# Shaping a nanobody against TusB

Our target is TusB, a subunit of a bacterial sulfurtransferase complex. The site we are looking at combines a strand, its neighbouring helices and the loops nearby. Our binder is a nanobody of 126 residues.

Here is the target: MLHIVKKSPYESSALNNAINYIRQGDIMLLTEDGVYAAKKGGKFSNLINEVLQKNHVYCLLADAKARGILESEVIENVKLLDYNGFVEKVVEHNPMTWA

And here is the starting nanobody: QVQLQESGGGLVQAGGSLRLSCAASGNVFSINAMGWYRQAPGKERELVASIIRSGGTNYADSVKGRFTISRDNAKNTVYLQMNSLKPEDTAVYYCAASSAYYEDPAPIREEDYDYWGQGTQVTVSS

Folding the sequences together gives this model.
């Protein structure tokens, strides 16, 4: 399962809801305003680090750049995806969107 | 899906050279990083070298100056040129690939690789 989180954790429960459903072998992808959860040293970095202990967490590169988030400002071990990498994850997993 | 096939392994005398190849097939446009790992019997798998799409490379200290990773984008193939081989280089060598984007190959971890080949044996005799 691919859990796509589109809403900011500052304005929505989307991240928390995805975390409640995520299982072993699932992956998480932060897109749109959801990329704010990936910022190093932010309010949600401990929560993301807990997810990273059991699951891969990805962040869409274009959405982070559009919001002024540098690659160096992304939580360690959260991986960036360009468009081709994103498409491959969608093809390989069943997507579920949290908005 | 991405499939990886290694070739070029074999038996070689210490001080010799060998070139490994890793051919990628399937959705090769999704590949942003590739690497070589090796595992000797009873040991943990370890990084040998990695290369990212922009051409940046990273090497394990144990192979630095002796091994060179390179890629041929037209053939979707990554190479490992191994010079001055030592008996301690004896291992199964695995090709790996990641769809994640990287600016720098140094922080890439083994668990970041999504795709793995079946491995090729390299044996260095004294």
């Amino acid at each position: 399962m691919l859990h796509i989180v589109k809403k900011s954790p500052y304005e929505s429960s989307a991240l928390n809801n995805a975390i409640n459903y995520i299982r072993q072998g699932d992956i998480m992808l932060l897109t749109e305003d959801g990329v704010y959860a990936a910022k190093k040293g932010g309010k949600f970095s401990n929560l993301i680090n807990e997810v990273l202990q059991k699951n891969h967490v990805y962040c869409l590169l274009a959405d982070a750049k559009a919001r002024g988030i540098l690659e160096s400002e992304v939580i360690e071990n959260v991986k960036l995806l360009d468009y081709n990498g994103f498409v491959e994850k969608v093809v390989e997993h069943n997507p579920m969107t949290w908005a | 899906q991405v499939q990886l096939q290694e070739s070029g392994g074999g038996l070689v005398q210490a001080g010799g050279s060998l070139r490994l190849s890793c051919a990628a097939s399937g959705n090769v446009f999704s590949i942003n990083a590739m690497g070589w790992y090796r595992q000797a019997p009873g040991k943990e798998r370890e990084l040998v070298a990695s290369i990212i799409r922009s051409g940046g490379t990273n090497y394990a200290d144990s192979v630095k100056g002796r091994f060179t990773i390179s890629r041929d984008n037209a053939k979707n193939t990554v190479y490992l040129q191994m010079n001055s081989l030592k008996p301690e280089d004896t291992a199964v060598y695995y090709c790996a690939a990641s769809s994640a984007y990287y600016e720098d190959p140094a922080p890439i971890r083994e668990e970041d690789y999504d795709y793995w080949g079946q491995g090729t044996q390299v044996t260095v005799s004294s």

Numbering runs sequentially along each chain, with no antibody scheme. The target's strand offers K79, L80 and L81, flanked by N77 and D82 in loops. Its helices supply L61 and E71, along with N84, E88, K89 and E92.

Nobody has measured binding here: every structure and every effect comes from a predictive model. A script picks the mutations, and we compare each design with the best so far, which we call the template.

## 1. A100G and D104S

We begin in CDR3 with A100G and D104S, and predicted affinity is lower. Binder A100 rests against target K79, while binder D104 has no regular partner. The model cannot place this variant reliably. Glycine may give up useful packing, but either mutation could be responsible.

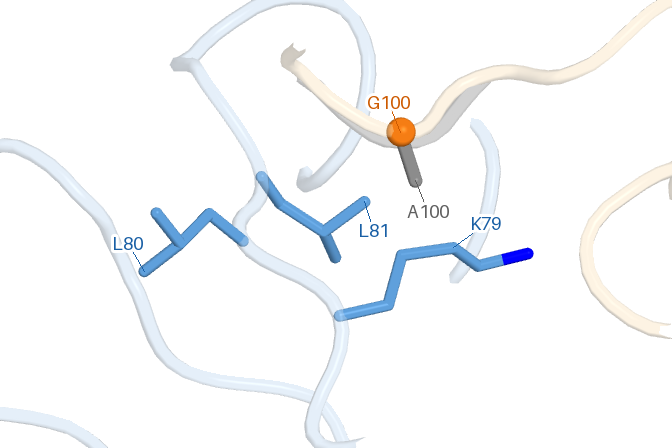
A100G near target K79, L80 and L81, with the old side chain gray, the new one orange and the target's residues blue. These views use one predicted model apiece and draw its polar contacts as dashes; some don't hold up in repeat predictions, and the text doesn't count them.

## 2. S99D and E103L

With S99D and E103L, the predicted effect is negative. In the template, S99 hydrogen-bonds to target K89, and E103 lies against the similarly charged target E71. Removing that repulsion sounds helpful, but no trustworthy pose emerges to show what either mutation does.

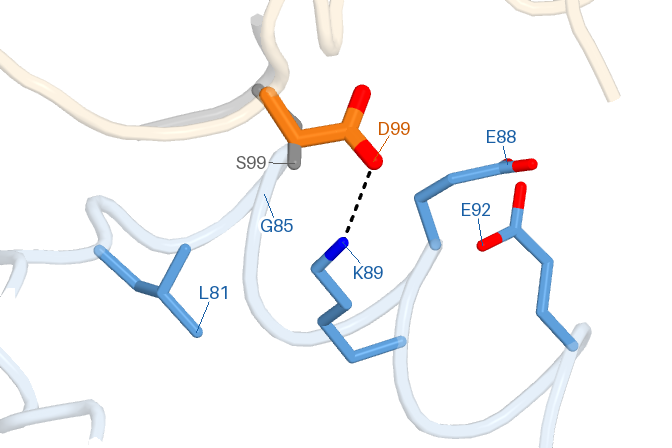
S99D beside target E88, K89 and E92.

## 3. F29H and S30T

Over in CDR1, F29H and S30T make the nanobody much less likely to bind, by the model. Binder F29 only grazes target N84, and S30 sits against target E88. Threonine's extra methyl might crowd that spot, though the pose is too uncertain to tell.

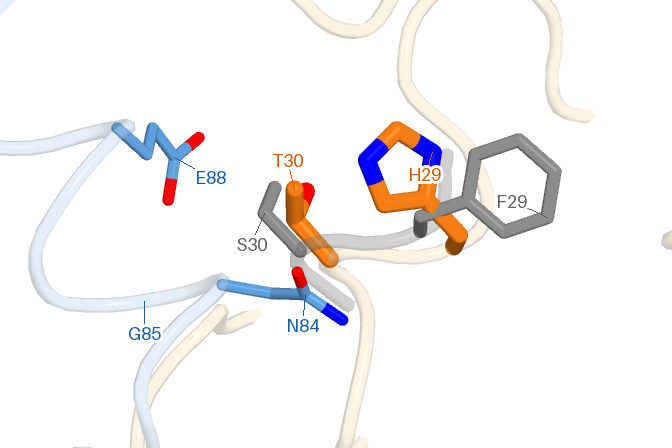
S30T and F29H near target N84, G85 and E88.

## 4. E103Y

Now take E103Y alone: predicted affinity increases. Glutamate places a negative charge beside target E71. Tyrosine keeps the contact without the charge and also reaches target L80, while binder Y101 picks up packing against target D82. Less repulsion and a broad ring to pack with are plausible reasons. This becomes our template.

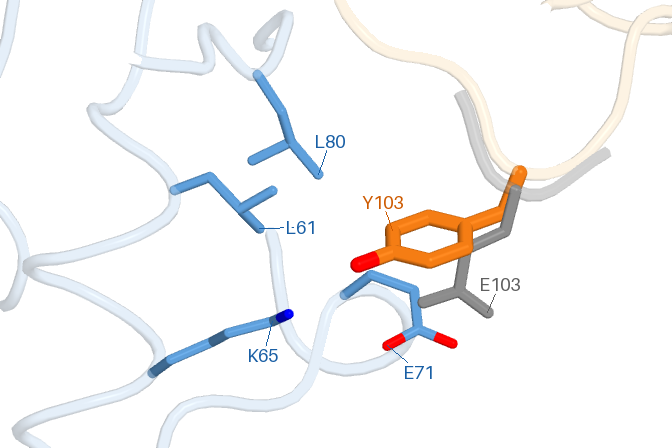
E103Y among target L61, K65, E71 and L80.

## 5. S30P

For S30P, predicted affinity is far lower. Serine leans on target E88, but proline finds no lasting partner. Binder V28 now engages E88 and F29 settles on target N84, while binder N27 loses E88 and Y103 loses target L80. Proline's rigid backbone probably reshapes CDR1 unfavourably.

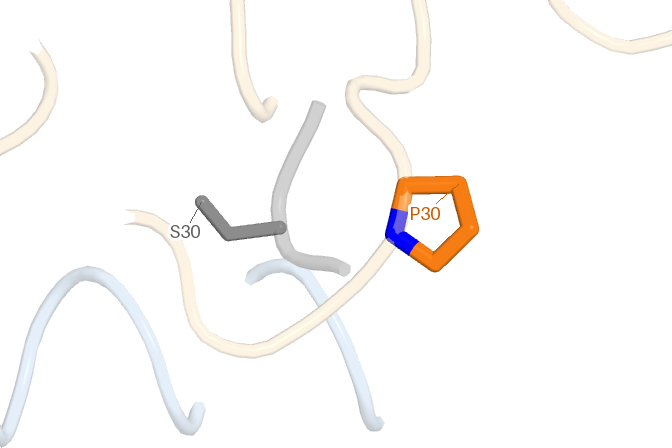
S30P, with the old binder laid onto the new pose and no target residue close enough to draw.

## 6. Y101V and P107R

Combine Y101V with P107R, and the predicted effect is positive. Valine gives up tyrosine's contact with target L61, but keeps the backbone hydrogen bond to L80 and the packing on L80 and D82. Its branched shape suits a strand, which may help that backbone pairing. Binder R107 just brushes target E76, where proline had no steady partner, and Y103 slips off L80. We cannot divide the credit, and both mutations enter the template.

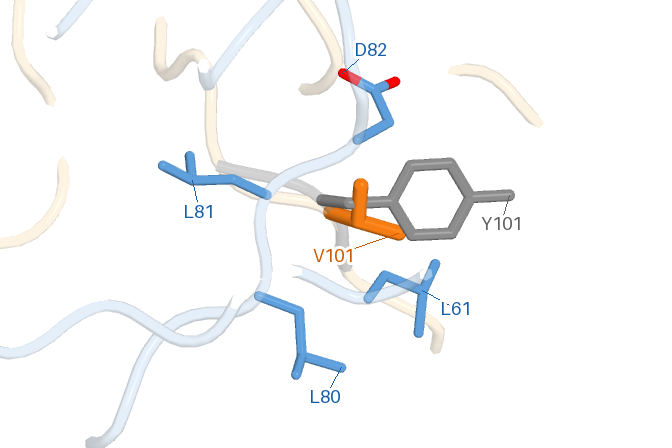
Y101V beside target L61, L80, L81 and D82.

## 7. F29N and S99N

The design with F29N and S99N is more likely to bind, by the model. In the current template, S99 only skims target L81, G85 and K89. Asparagine both hydrogen-bonds to K89 and packs against it, suggesting that a longer, neutral polar group fits here. Binder position 29 hardly meets target N84 before or after. Neither mutation is tested alone, and we carry both forward.

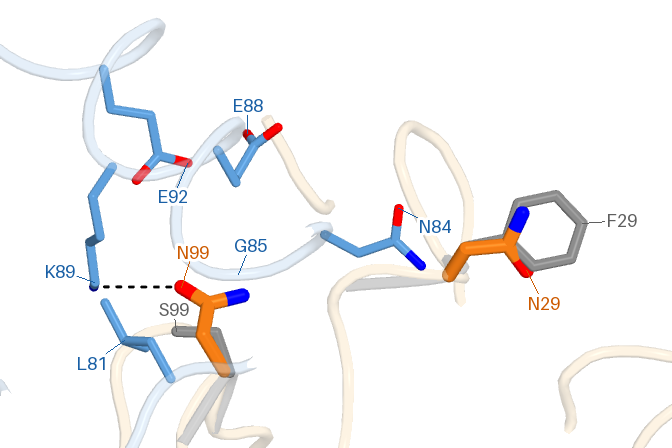
S99N and F29N near target N84, E88, K89 and E92.

## 8. Y115R

With Y115R in CDR3, predicted affinity decreases. Tyrosine hydrogen-bonds to target E92 and lies against it, and arginine keeps the packing while forming a salt bridge. But around target E88, binder Q1 loses its backbone hydrogen bond and N27 its packing, as V2 and N99 move in. The salt bridge apparently does not pay for that rearrangement.

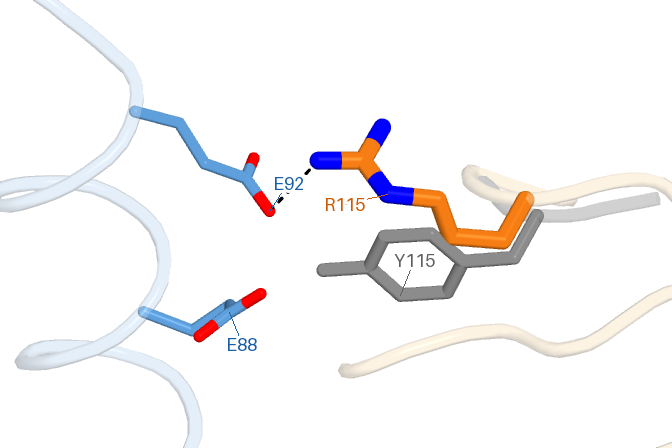
Y115R beside target E88 and E92.

## 9. S30R and R109K

Next come S30R and R109K, and the predicted effect is strongly negative. In the template, S30 nestles against target N84 and E88, and R109 against target N77. Arginine may be too large for serine's place, but without a reliable pose that remains a guess.

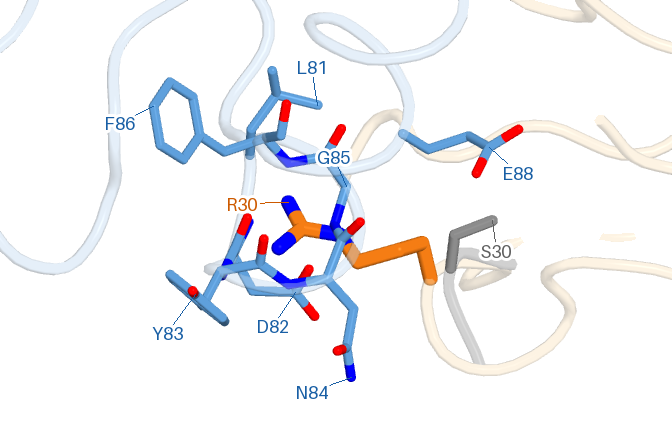
S30R, with the variant laid onto the earlier design's pose, near target D82, N84, G85 and E88.

## 10. A100I and Y115K

When A100I joins Y115K, predicted affinity is much lower. Isoleucine touches target K79 just as alanine does, and lysine replaces tyrosine's hydrogen bond and packing on target E92 with a salt bridge. Binder Q1 and N27 both let go of target E88, and binder D114 ends up near its like charge. This echoes Y115R, though isoleucine may share the blame.

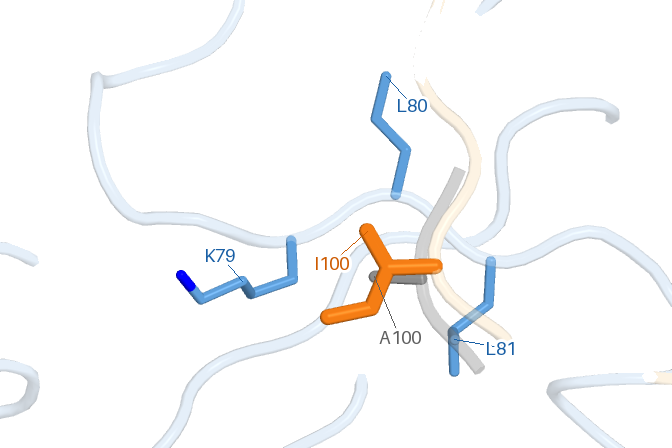
A100I next to target K79, L80 and L81.

## 11. R107N and R109Q

R107N and R109Q leave the nanobody less likely to bind, by the model. Binder R107 loses its faint touch on target E76, and R109 its packing on target N77. The shorter, neutral side chains presumably cannot reach these loop residues.

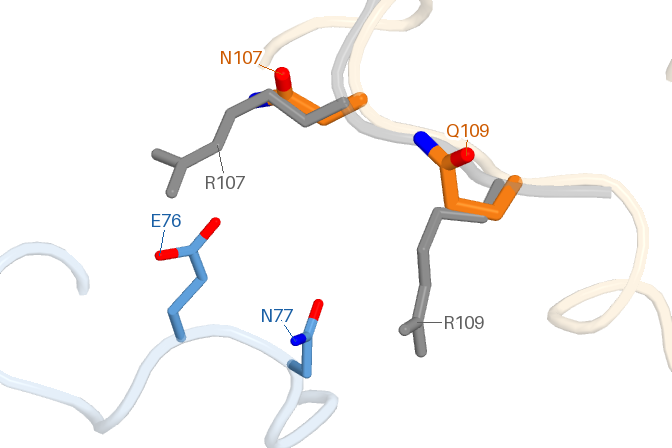
R109Q and R107N near target E76 and N77.

## 12. A100T

The predicted effect of A100T is negative. Threonine keeps alanine's contact with target K79 and adds L80, so the contacts alone do not explain the loss. Perhaps a branched side chain sits awkwardly this close to the target's strand.

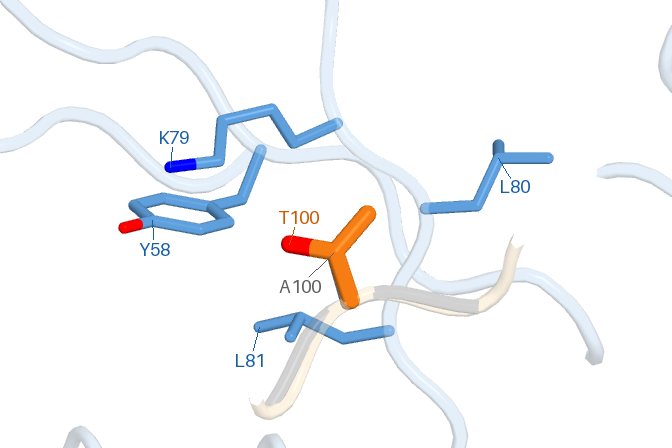
A100T among target Y58, K79, L80 and L81.

## 13. Y103L and R109S

Under Y103L and R109S, predicted affinity decreases sharply. Leucine still lies against target E71, but serine drops arginine's contact with target N77, and binder V101 stops packing on target L80. The smaller side chains may support CDR3 less well, though we cannot separate their effects.

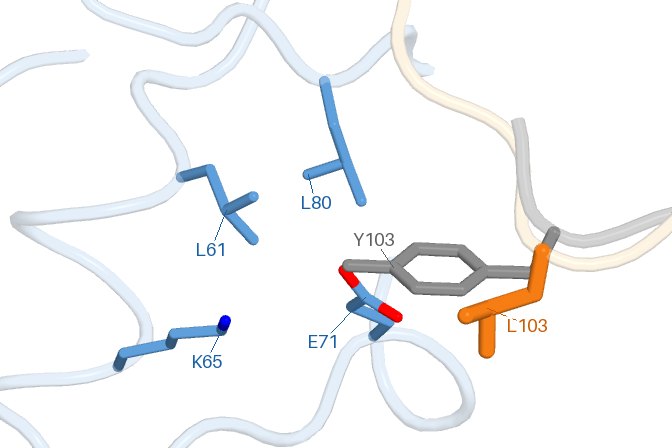
Y103L beside target L61, K65, E71 and L80.

## 14. S30D and V101L

Pair S30D with V101L, and the design is far less likely to bind, by the model. No dependable pose appears. Aspartate would bring a negative charge to where serine meets target E88, and leucine might disturb valine's backbone pairing with target L80. Both explanations are conjecture.

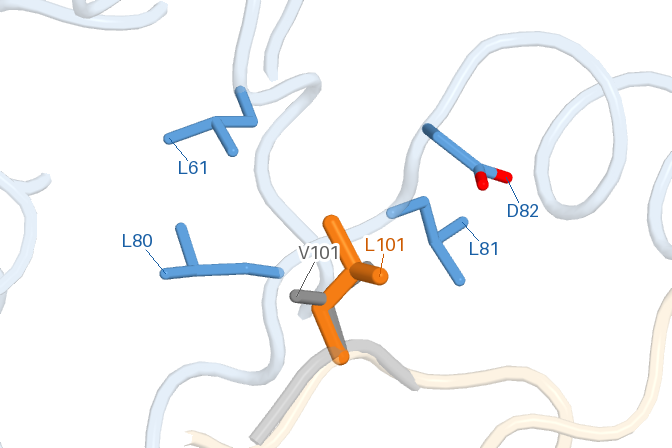
V101L near target L61, L80, L81 and D82.

## 15. N27I

For N27I in CDR1, the predicted effect is large and negative. Isoleucine still packs against target E88 but cannot make asparagine's hydrogen bond. Farther off, binder D112 trades its salt bridge with target K79 for a backbone hydrogen bond, and D114 hydrogen-bonds to target Y58. E88 seems to need a polar partner here.

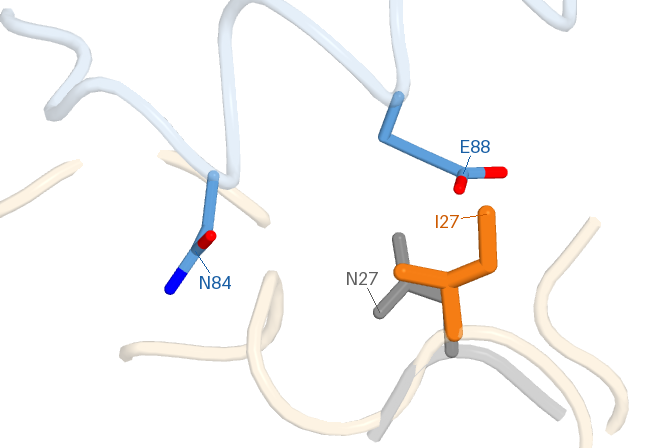
N27I beside target N84 and E88.

## 16. A100F

With A100F, predicted affinity is far lower. Where alanine touches only target K79, the ring also reaches Y58, L81 and K89, and binder V101 gains target L61. Yet binder N27 stops packing on target E88, and R109 leaves target N77 and lies near the positive K79. The bulk appears to displace the rest of the interface.

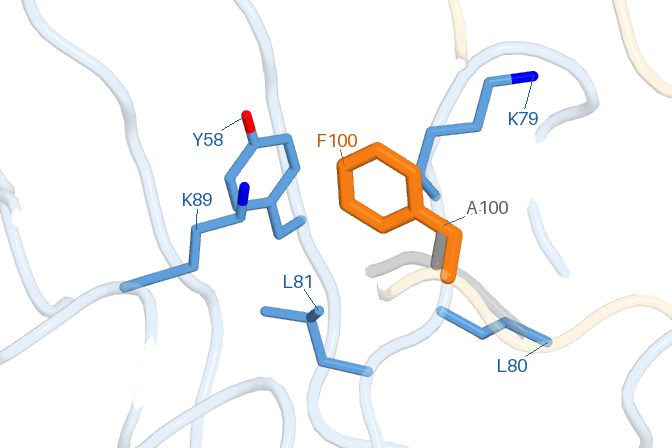
A100F among target Y58, K79, L81 and K89.

## 17. N32S and Y115F

Now we try N32S with Y115F, and predicted affinity decreases. Serine gives up asparagine's hydrogen bond to target D82. Phenylalanine packs on target E88 and E92 but lacks the hydroxyl that bonds to E92. Binder R53 gains a salt bridge with D82, and N99 packs on E88 in place of N27. These gains seem not to cover the losses.

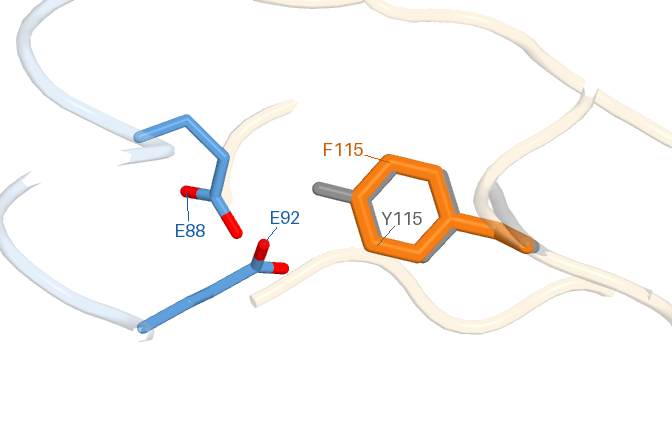
Y115F next to target E88 and E92.

## 18. A100Y and R109A

A100Y together with R109A is much less likely to bind, by the model. The template's residues here rest on target K79 and N77, and the variant cannot be placed with confidence. Crowding at binder position 100 would agree with A100F, but trimming R109 could also contribute.

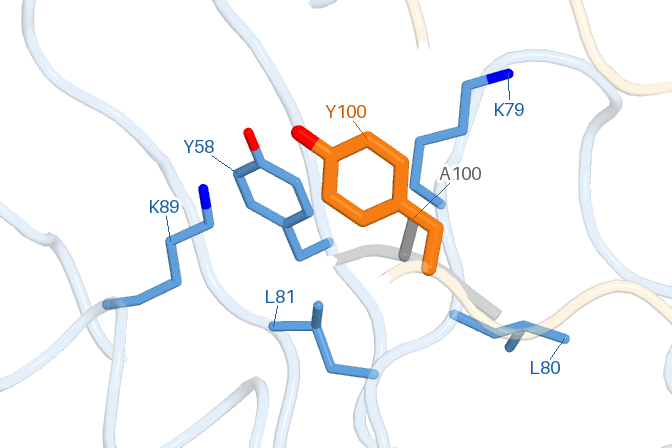
A100Y near target Y58, K79, L81 and K89.

## 19. N29F and N99E

With N29F and N99E, predicted affinity decreases steeply. Binder position 29 still scarcely touches target N84. Glutamate turns asparagine's hydrogen bond with target K89 into a salt bridge, but presses on E88 and lies near E92, both negative. Repulsion is a reasonable inference, consistent with the S99D design, though neither isolates it.

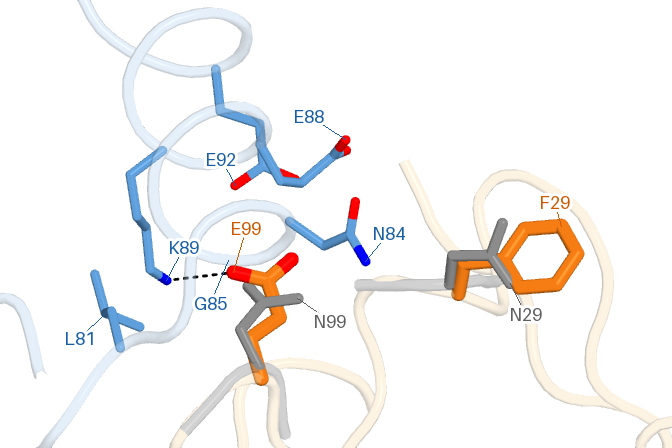
N99E and N29F near target N84, E88, K89 and E92.

## What TusB asks of a binder

The best design is the seventh, carrying F29N, S99N, Y101V, E103Y and P107R. Its predicted affinity is far higher than the starting nanobody's, and the model is confident of its interface.

Here is its sequence: QVQLQESGGGLVQAGGSLRLSCAASGNVNSINAMGWYRQAPGKERELVASIIRSGGTNYADSVKGRFTISRDNAKNTVYLQMNSLKPEDTAVYYCAASNAVYYDPARIREEDYDYWGQGTQVTVSS

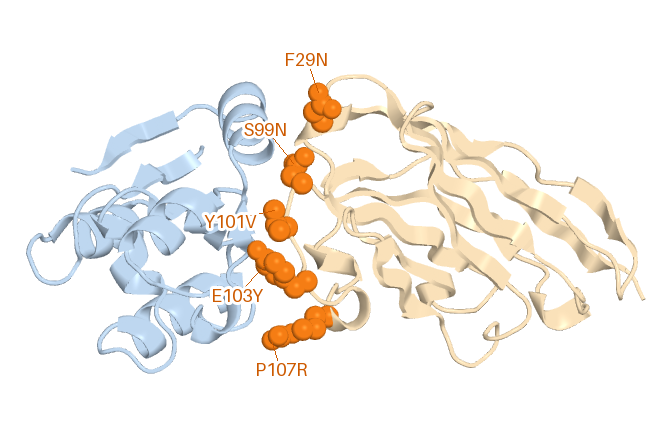
The whole final complex, with the target pale blue, the binder pale orange and the side chains that differ from the start as orange spheres.

Along the target's strand, the predictions favor a small alanine at binder position 100 against K79, and valine at 101, pairing its backbone with L80. Beside target E71 they favor tyrosine at 103 over an acid. Binder R109 reaches target N77, although it is never changed alone. The binder's D112 and D114, left untested, form salt bridges with target K79 and K89.

At the target's acidic helix and nearby D82, the predictions favor neutral polar side chains: binder N27 and S30 at E88, N32 at D82, N99 at K89 and Y115 at E92. The backbone of binder Q1 also holds E88.

They disfavor added bulk at binder position 100, proline at 30, a nonpolar residue at 27, positive charge at 115 and, more tentatively, an acid at 99. On this surface, the model rarely rewards a new contact that comes at the cost of the existing hold on target E88.